The target was a DUF2007 domain-containing protein from Pedobacter, possibly a single domain of it.

Target sequence: MLLYNFNINTYKVDVTAEVENEYHVSLDGVYAGIIFPKFIDEPPFMIWKTNDLIAEDLVQKIGAAIEDEDE

Starting minibinder sequence: GIRLELEYAMKNGEVEIYAKDSEEVREILEEVKDFAREEYKKVLALYVFERDGIRYLVVRGVDKDNRLHKIVVRAIKVGESYKLILEKKRLN

Modelled complex:
């Protein structure tokens, strides 16, 4: 299981991943949903997406934090 | 292919790979993905992104002993060709 934790805006963000490219997000201890990478054929080759009710700006910030931790 | 370079990196932690153009970069990254799916019993993360002109491939996988590993490939343009730096790290 992958574990990430960081602070974004005023949230304590916790992310877990047990399935490939499925990132489960909790905000201040409350489950918010899944974010995932969507691959594209031209730069930047990937964008972060959600099918859940998570603000797009927050999804992008969480995705960038995951990238920062992983790179 | 780059199978020998990948096995070298698994043993030594790092390898550099030459690519003549962007198409070859893509092909090499696909080979790394395929290698990771053979090497690890479970892949938890596998994605490509570009930041500041550098293309990254990140793989996070679990080996047969349940140890977490990370492979990061950075494709850096040098003139008209590319230098790919592949690093492998065992994590907790």

All structures and binding outcomes here were computed, and none was measured.

## Candidate 1

A45E replaced an alanine in the binder's second strand that grazed target Leu2 and Tyr23. With this change, binding was predicted to be far poorer than for the starting design. No reliable complex emerged, perhaps because glutamate crowded the site and brought negative charge near target Asp70.

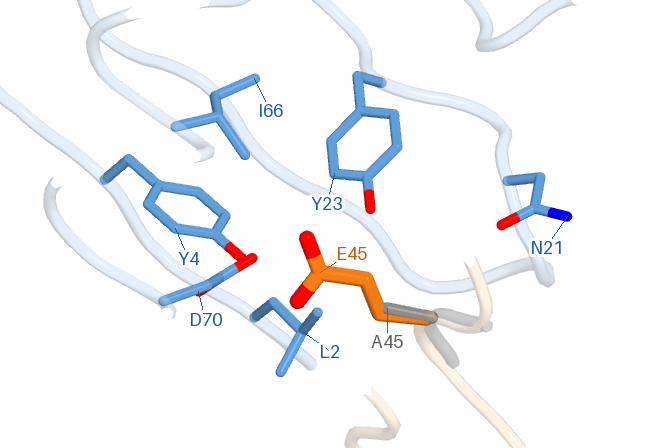
A45E overlaid on the earlier pose near target Leu2, Tyr23 and Asp70, with the old side chain gray, the new one orange and target residues blue. Dashes in these pictures mark polar contacts in a single prediction; the text goes by what most predictions agree on, which may be fewer bonds.

## Candidate 2

In E50L+R60Y, binder Glu50 had lain against target Pro43, Pro44 and Phe45, with a backbone hydrogen bond to Pro44. Binder Arg60 had touched target Leu2, hydrogen-bonded to Tyr4 and formed a salt bridge with Asp70. The prediction was much worse binding. Placement became uncertain, possibly through loss of the salt bridge, although either change could have been responsible.

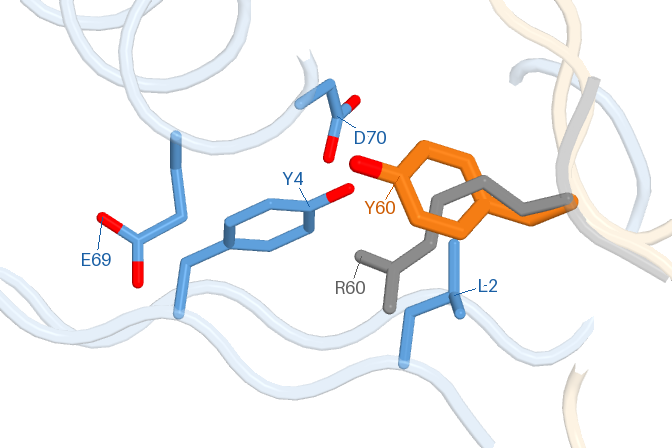
R60Y overlaid on the earlier pose near target Leu2, Tyr4 and Asp70.

## Candidate 3

Y56D removed a third-strand tyrosine that rested against target Glu71. The variant was expected to fall far short of the starting design. It could not be placed reliably, plausibly because an acid now faced the target's acidic C-terminus.

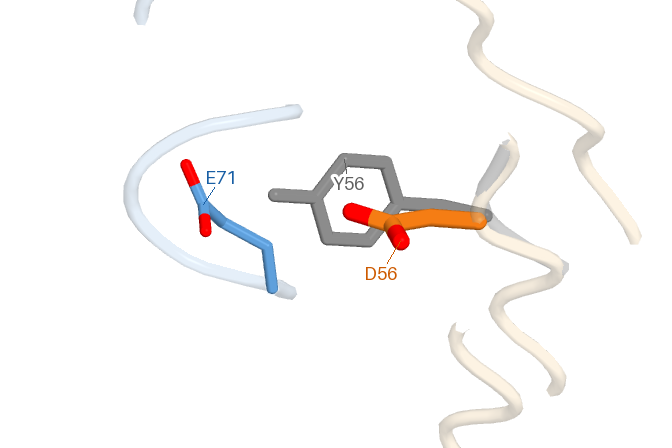
Y56D overlaid on the earlier pose beside target Glu71.

## Candidate 4

R55K+K70E altered binder Arg55, which contacted target Phe45, and binder Lys70, which touched target Asp70 and hydrogen-bonded to its backbone. With both changes, modelled binding was far poorer. The complex was unresolved; reversing a charge beside target Asp70 seemed the likelier cause, but was not tested alone.

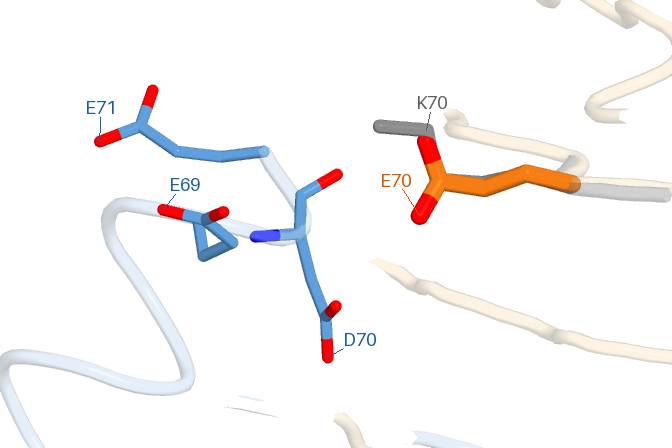
K70E overlaid on the earlier pose near target Glu69, Asp70 and Glu71.

## Candidate 5

In L44V+R51G, binder Leu44 had leaned on target Met1, Leu2 and Glu18, and binder Arg51 had formed salt bridges with target Glu67, Asp68 and Glu71. The forecast was much worse binding. No dependable arrangement was found. Glycine gave up the charge pairing and valine shortened a hydrophobic contact, and either may have mattered.

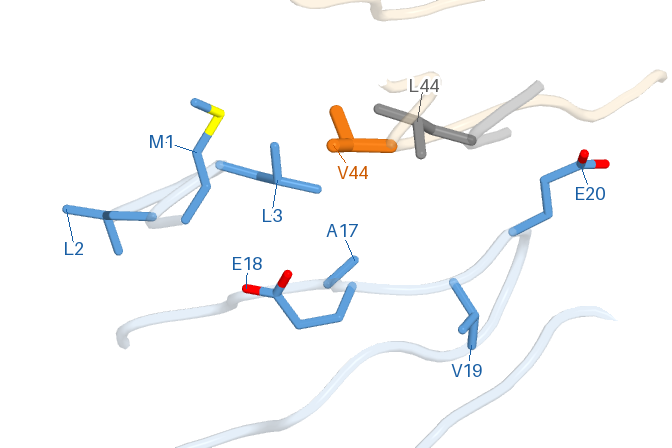
L44V with target Met1, Leu2 and Glu18.

## Candidate 6

M10L+V48I changed binder Met10, in the first helix and without lasting target contact, and binder Val48, which touched target Phe45. The variant was expected to fall short of the starting design. Leu10 stayed clear and Ile48 still met target Phe45, so the contacts did not explain the decline.

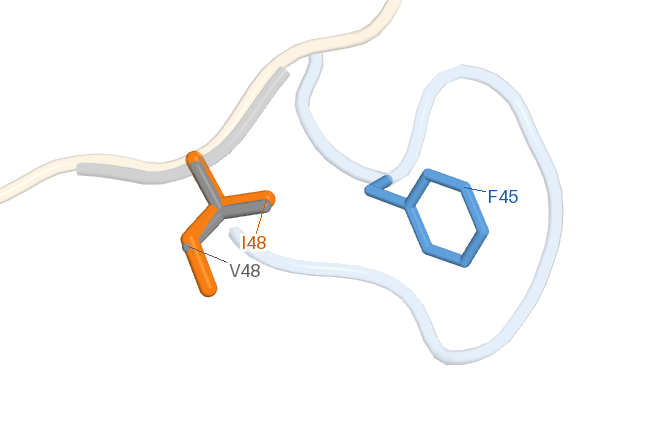
V48I beside target Phe45.

## Candidate 7

V15L+K33S altered residues in the binder's first strand and second helix, neither in regular contact with the target. With these changes, predicted binding was comparable to that of the starting design, which was retained. Neither replacement engaged the target, which probably explained the tolerance.

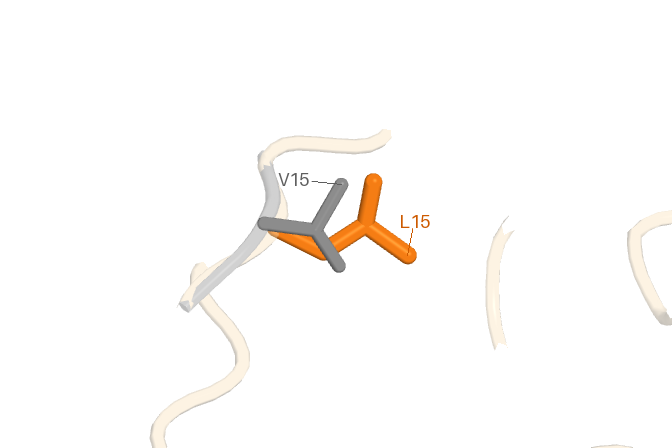
V15L, with no target residue near enough to draw.

## Candidate 8

L44Y replaced the binder leucine lying against target Met1, Leu2 and Glu18. The prediction was worse binding. Tyr44 kept those contacts, hydrogen-bonded to the backbone of target Met1 and paired its own backbone with target Asn21. However, binder Val48 lost target Phe45, suggesting that the larger ring shifted the strand.

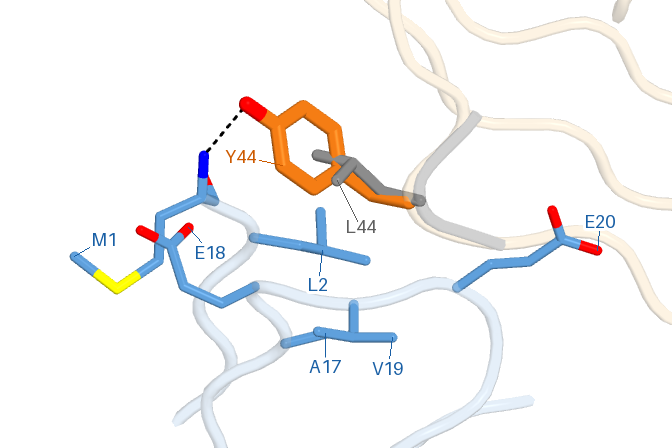
L44Y with target Met1, Leu2 and Glu18.

## Candidate 9

E50Y+R51Y replaced binder Glu50, beside the target's Pro43–Phe45 loop, and binder Arg51, the partner of target Glu67, Asp68 and Glu71. The variant was expected to fall well below the starting design. Its position was indeterminate. As in candidate 5, losing the arginine's charge was a plausible but unisolated cause.

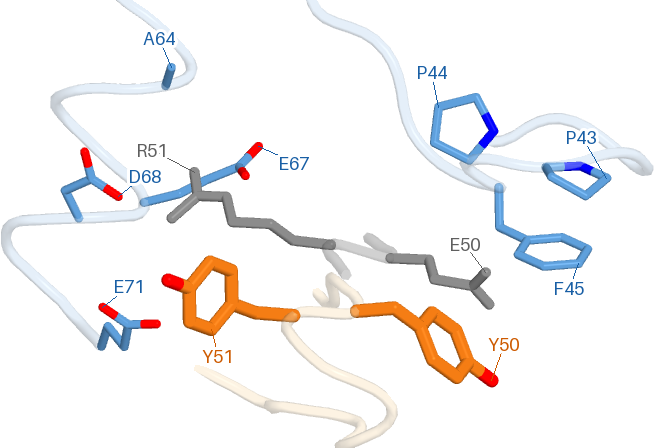
E50Y+R51Y with target Pro43, Pro44, Phe45, Glu67, Asp68 and Glu71.

## Candidate 10

R37T+A45Q changed binder Arg37, a second-helix residue salt-bridged to target Glu20, and binder Ala45, which skimmed target Leu2 and Tyr23. With both changes, computed binding was far poorer. Thr37 lost the bridge, while Gln45 touched target Leu2 and hydrogen-bonded to Tyr4, Tyr23 and Asp70. Binder Val48 lost target Phe45, and binder Glu50 lost target Pro43. Together with A45E, this hinted that long side chains at position 45 displaced the strand, though R37T may have contributed.

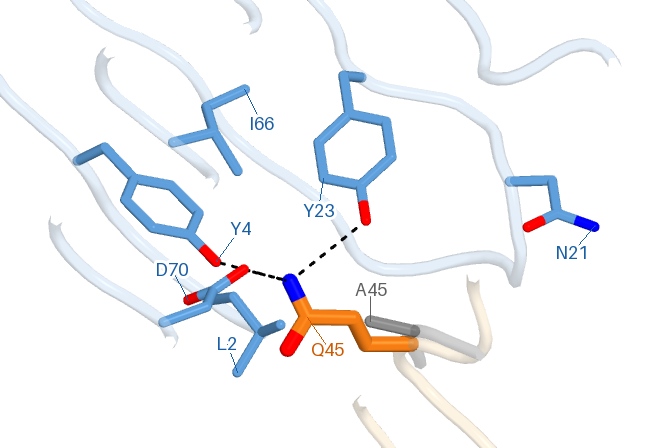
A45Q with target Leu2, Tyr4, Tyr23 and Asp70.

## Candidate 11

R37I+Y47Q removed the binder arginine paired with target Glu20 and a tyrosine that touched target Phe39, Met46 and Asp70, also hydrogen-bonding to the last. The forecast was much worse binding. No credible complex formed, perhaps owing to the lost aromatic packing, the lost salt bridge or both.

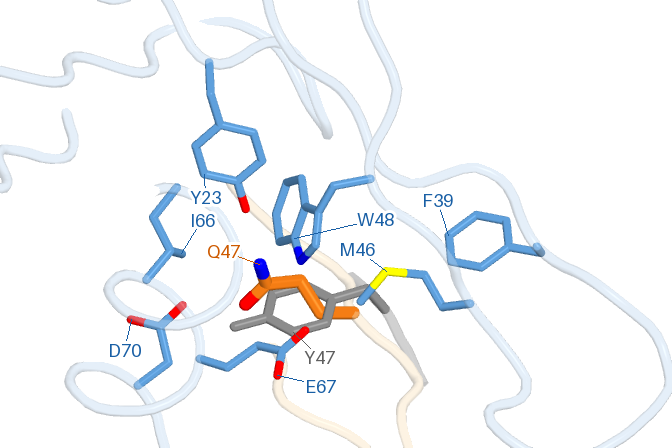
Y47Q overlaid on the earlier pose near target Phe39, Met46 and Asp70.

## Candidate 12

R60W alone replaced the third-strand arginine that engaged target Leu2, Tyr4 and Asp70. The variant was expected to trail the starting design by a wide margin. It could not be positioned reliably, presumably because a bulky, neutral ring could not pair with the aspartate.

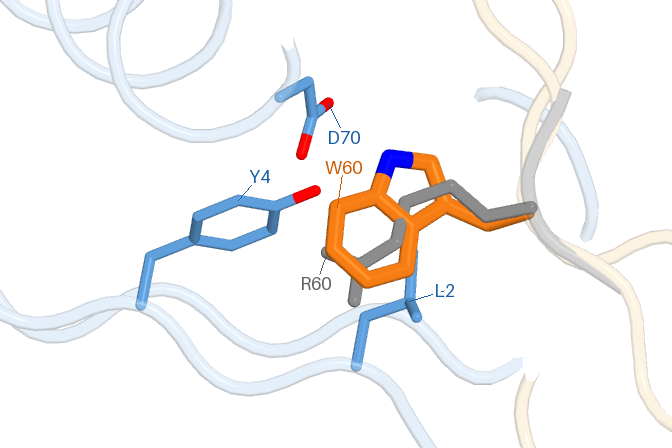
R60W overlaid on the earlier pose near target Leu2, Tyr4 and Asp70.

## Candidate 13

R60F put a smaller ring in place of the same arginine, the partner of target Tyr4 and Asp70. With this change, binding was predicted to be far poorer. The complex was again uncertain. Tyrosine, tryptophan and phenylalanine had fared alike, suggesting that the site needed arginine's charge and flexible reach.

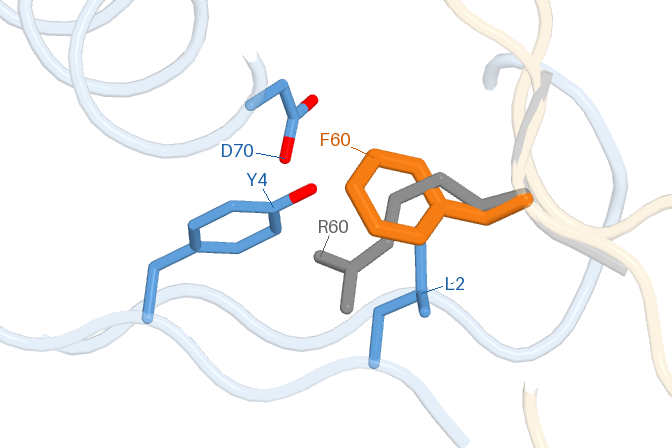
R60F overlaid on the earlier pose near target Leu2, Tyr4 and Asp70.

## Candidate 14

F49W enlarged a second-strand residue resting against target Met46 and Glu67. The prediction was worse binding. Trp49 kept both and added target Glu71, and binder Leu68 reached target Leu3. However, binder Lys42 lost its hydrogen bond to the backbone of target Glu18, and binder Val48 lost target Phe45. The extra bulk may have unseated the strand.

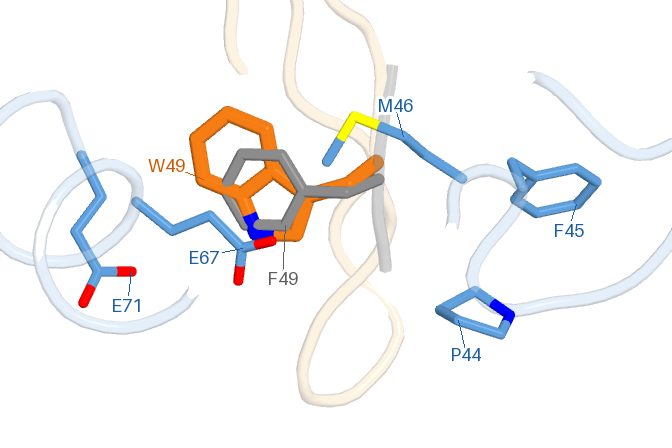
F49W with target Met46, Glu67 and Glu71.

## Candidate 15

L46M changed a second-strand leucine that only brushed target Glu20, Asn21 and Phe39. The variant was expected to surpass the starting design, and became the best design so far. Met46 of the binder settled against target Glu20, and its backbone hydrogen-bonded to target Asn21. Binder Leu68 gained target Leu3 and binder Lys70 bonded to the backbone of target Glu69, although binder Lys42 lost its bond to target Glu18. Removing leucine's branch may have let the strand sit closer.

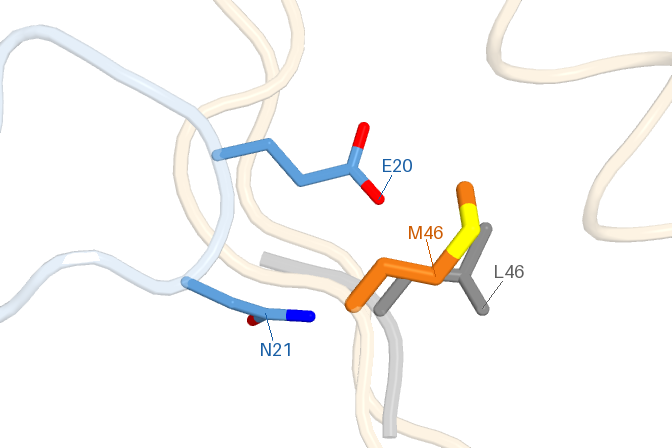
L46M with target Glu20 and Asn21.

## Candidate 16

Y47W+K70H was made with L46M retained. Binder Tyr47 had contacted target Pro37, Phe39, Met46 and Ile66 and hydrogen-bonded to Asp70. Binder Lys70 had bonded to the backbones of target Glu69 and Asp70 and salt-bridged the latter. With both changes, modelled binding was far poorer than for the best design so far. Placement was unreliable; tryptophan may have overfilled the pocket, or mostly neutral histidine may have been a poor partner for the aspartate.

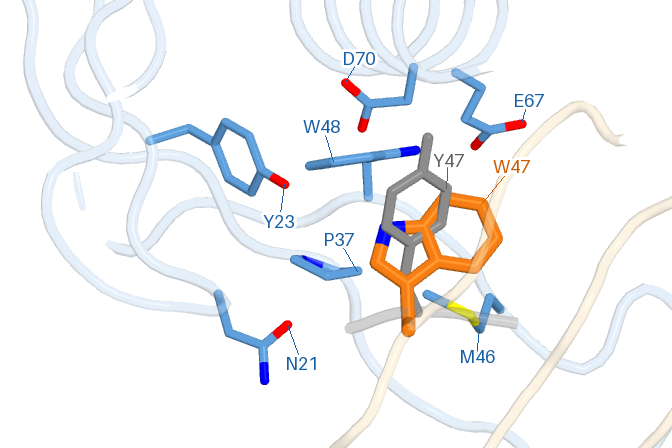
Y47W overlaid on the earlier pose near target Pro37, Met46, Trp48 and Asp70.

## Candidate 17

Y18E+M46A altered binder Tyr18, in the first strand without lasting target contact, and binder Met46, which engaged target Glu20 and Asn21. The forecast was better binding, and both changes were carried forward. Binder Glu18 stayed off the interface, Ala46 preserved the methionine's contacts, and binder Tyr47 gained target Trp48. Position 46 thus seemed to need backbone access more than side-chain bulk, although neither change could be credited alone.

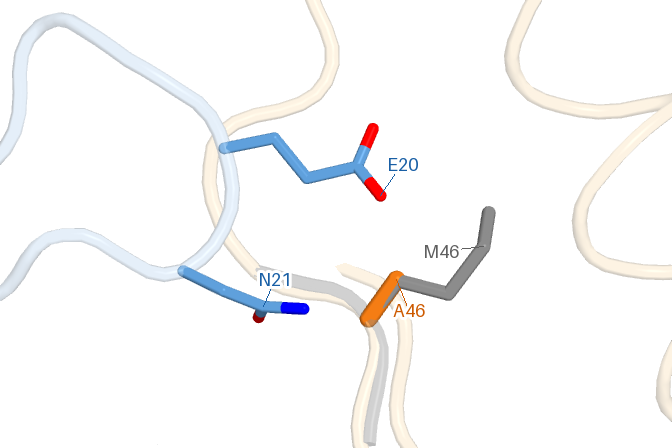
M46A with target Glu20 and Asn21.

## Candidate 18

E50S+V72L changed binder Glu50, backbone-bonded to target Pro44 and touching Pro43 and Phase-adjacent Phe45, and fourth-strand Val72, which grazed target Asp70. The variant was expected to roughly equal the best design so far, and was not adopted. Ser50 only skimmed target Pro44 and Phe45, and Leu72 skimmed target Asp70 and Glu71. Binder Tyr47 bonded to the backbone of target Ile66, while binder Val48 and Phe49 gained target Phe39 and Glu71, respectively. These gains may have offset the losses, which included binder Tyr47 leaving target Phe39 and binder Lys70 leaving target Glu69.

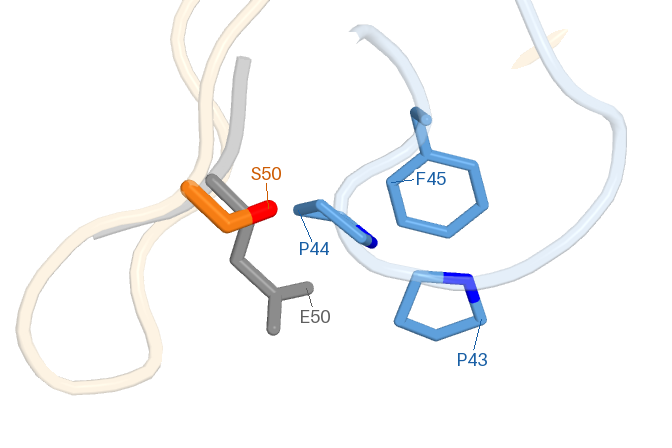
E50S with target Pro43, Pro44 and Phe45.

## Candidate 19

K70L replaced the fourth-strand lysine that salt-bridged target Asp70 and bonded to the backbones of Glu69 and Asp70. With this change, predicted binding was far poorer than for the best design so far. Leu70 scarcely reached the aspartate, and binder Ala45, Tyr47 and Val48 lost target Tyr23, Ile66 and Phe45, respectively. The lysine's charged tip probably helped anchor the sheet, consistent with the glutamate and histidine variants.

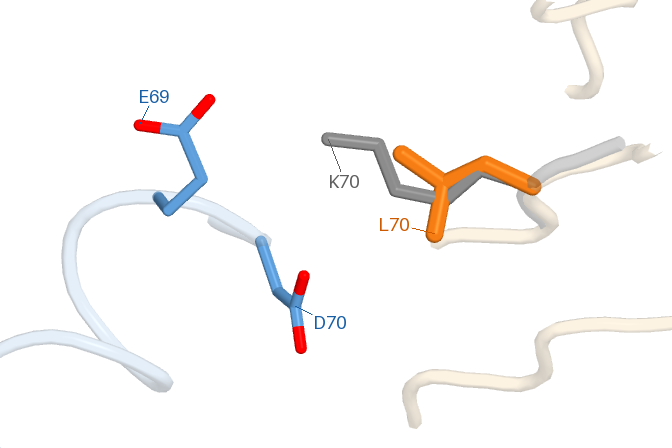
K70L with target Glu69 and Asp70.

## Final design and target preferences

Candidate 17 was the best overall, differing from the start by Y18E+L46A. It had a confidently modelled interface and far better predicted binding than the starting design.

Final sequence: GIRLELEYAMKNGEVEIEAKDSEEVREILEEVKDFAREEYKKVLAAYVFERDGIRYLVVRGVDKDNRLHKIVVRAIKVGESYKLILEKKRLN

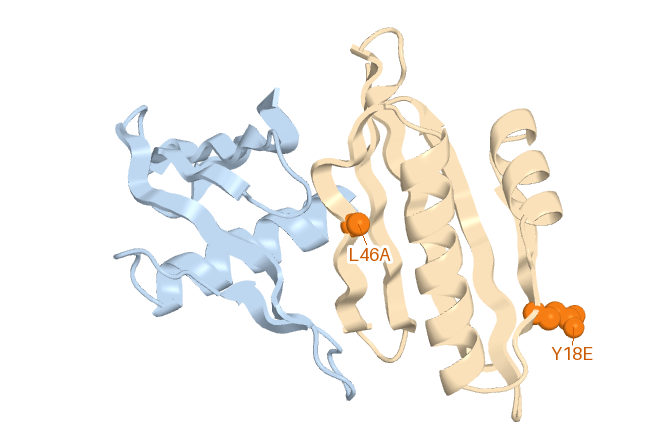
The final complex, with the target pale blue, the binder pale orange and side chains differing from the start as orange spheres.

The predictions favored a binder whose second strand lay close to the target, with backbone hydrogen bonds from binder Leu44 and Ala46 to target Asn21 and from binder Glu50 to target Pro44. Alanine suited binder positions 45 and 46, and Tyr47 filled a site formed by target Pro37, Phe39, Met46, Trp48, Ile66 and Asp70. Leucine at binder position 44 and phenylalanine at 49 were preferred to larger rings, as was tyrosine to aspartate at 56.

They also favored positive side chains facing the target's acids, most clearly binder Arg60 and Lys70 at target Asp70. Support for binder Arg51 at target Glu67, Asp68 and Glu71, and for binder Arg37 at target Glu20, came only from paired changes. The predictions argued against neutralizing these residues, placing acids near the target's C-terminus, or adding bulk along the second strand, even where it created new contacts.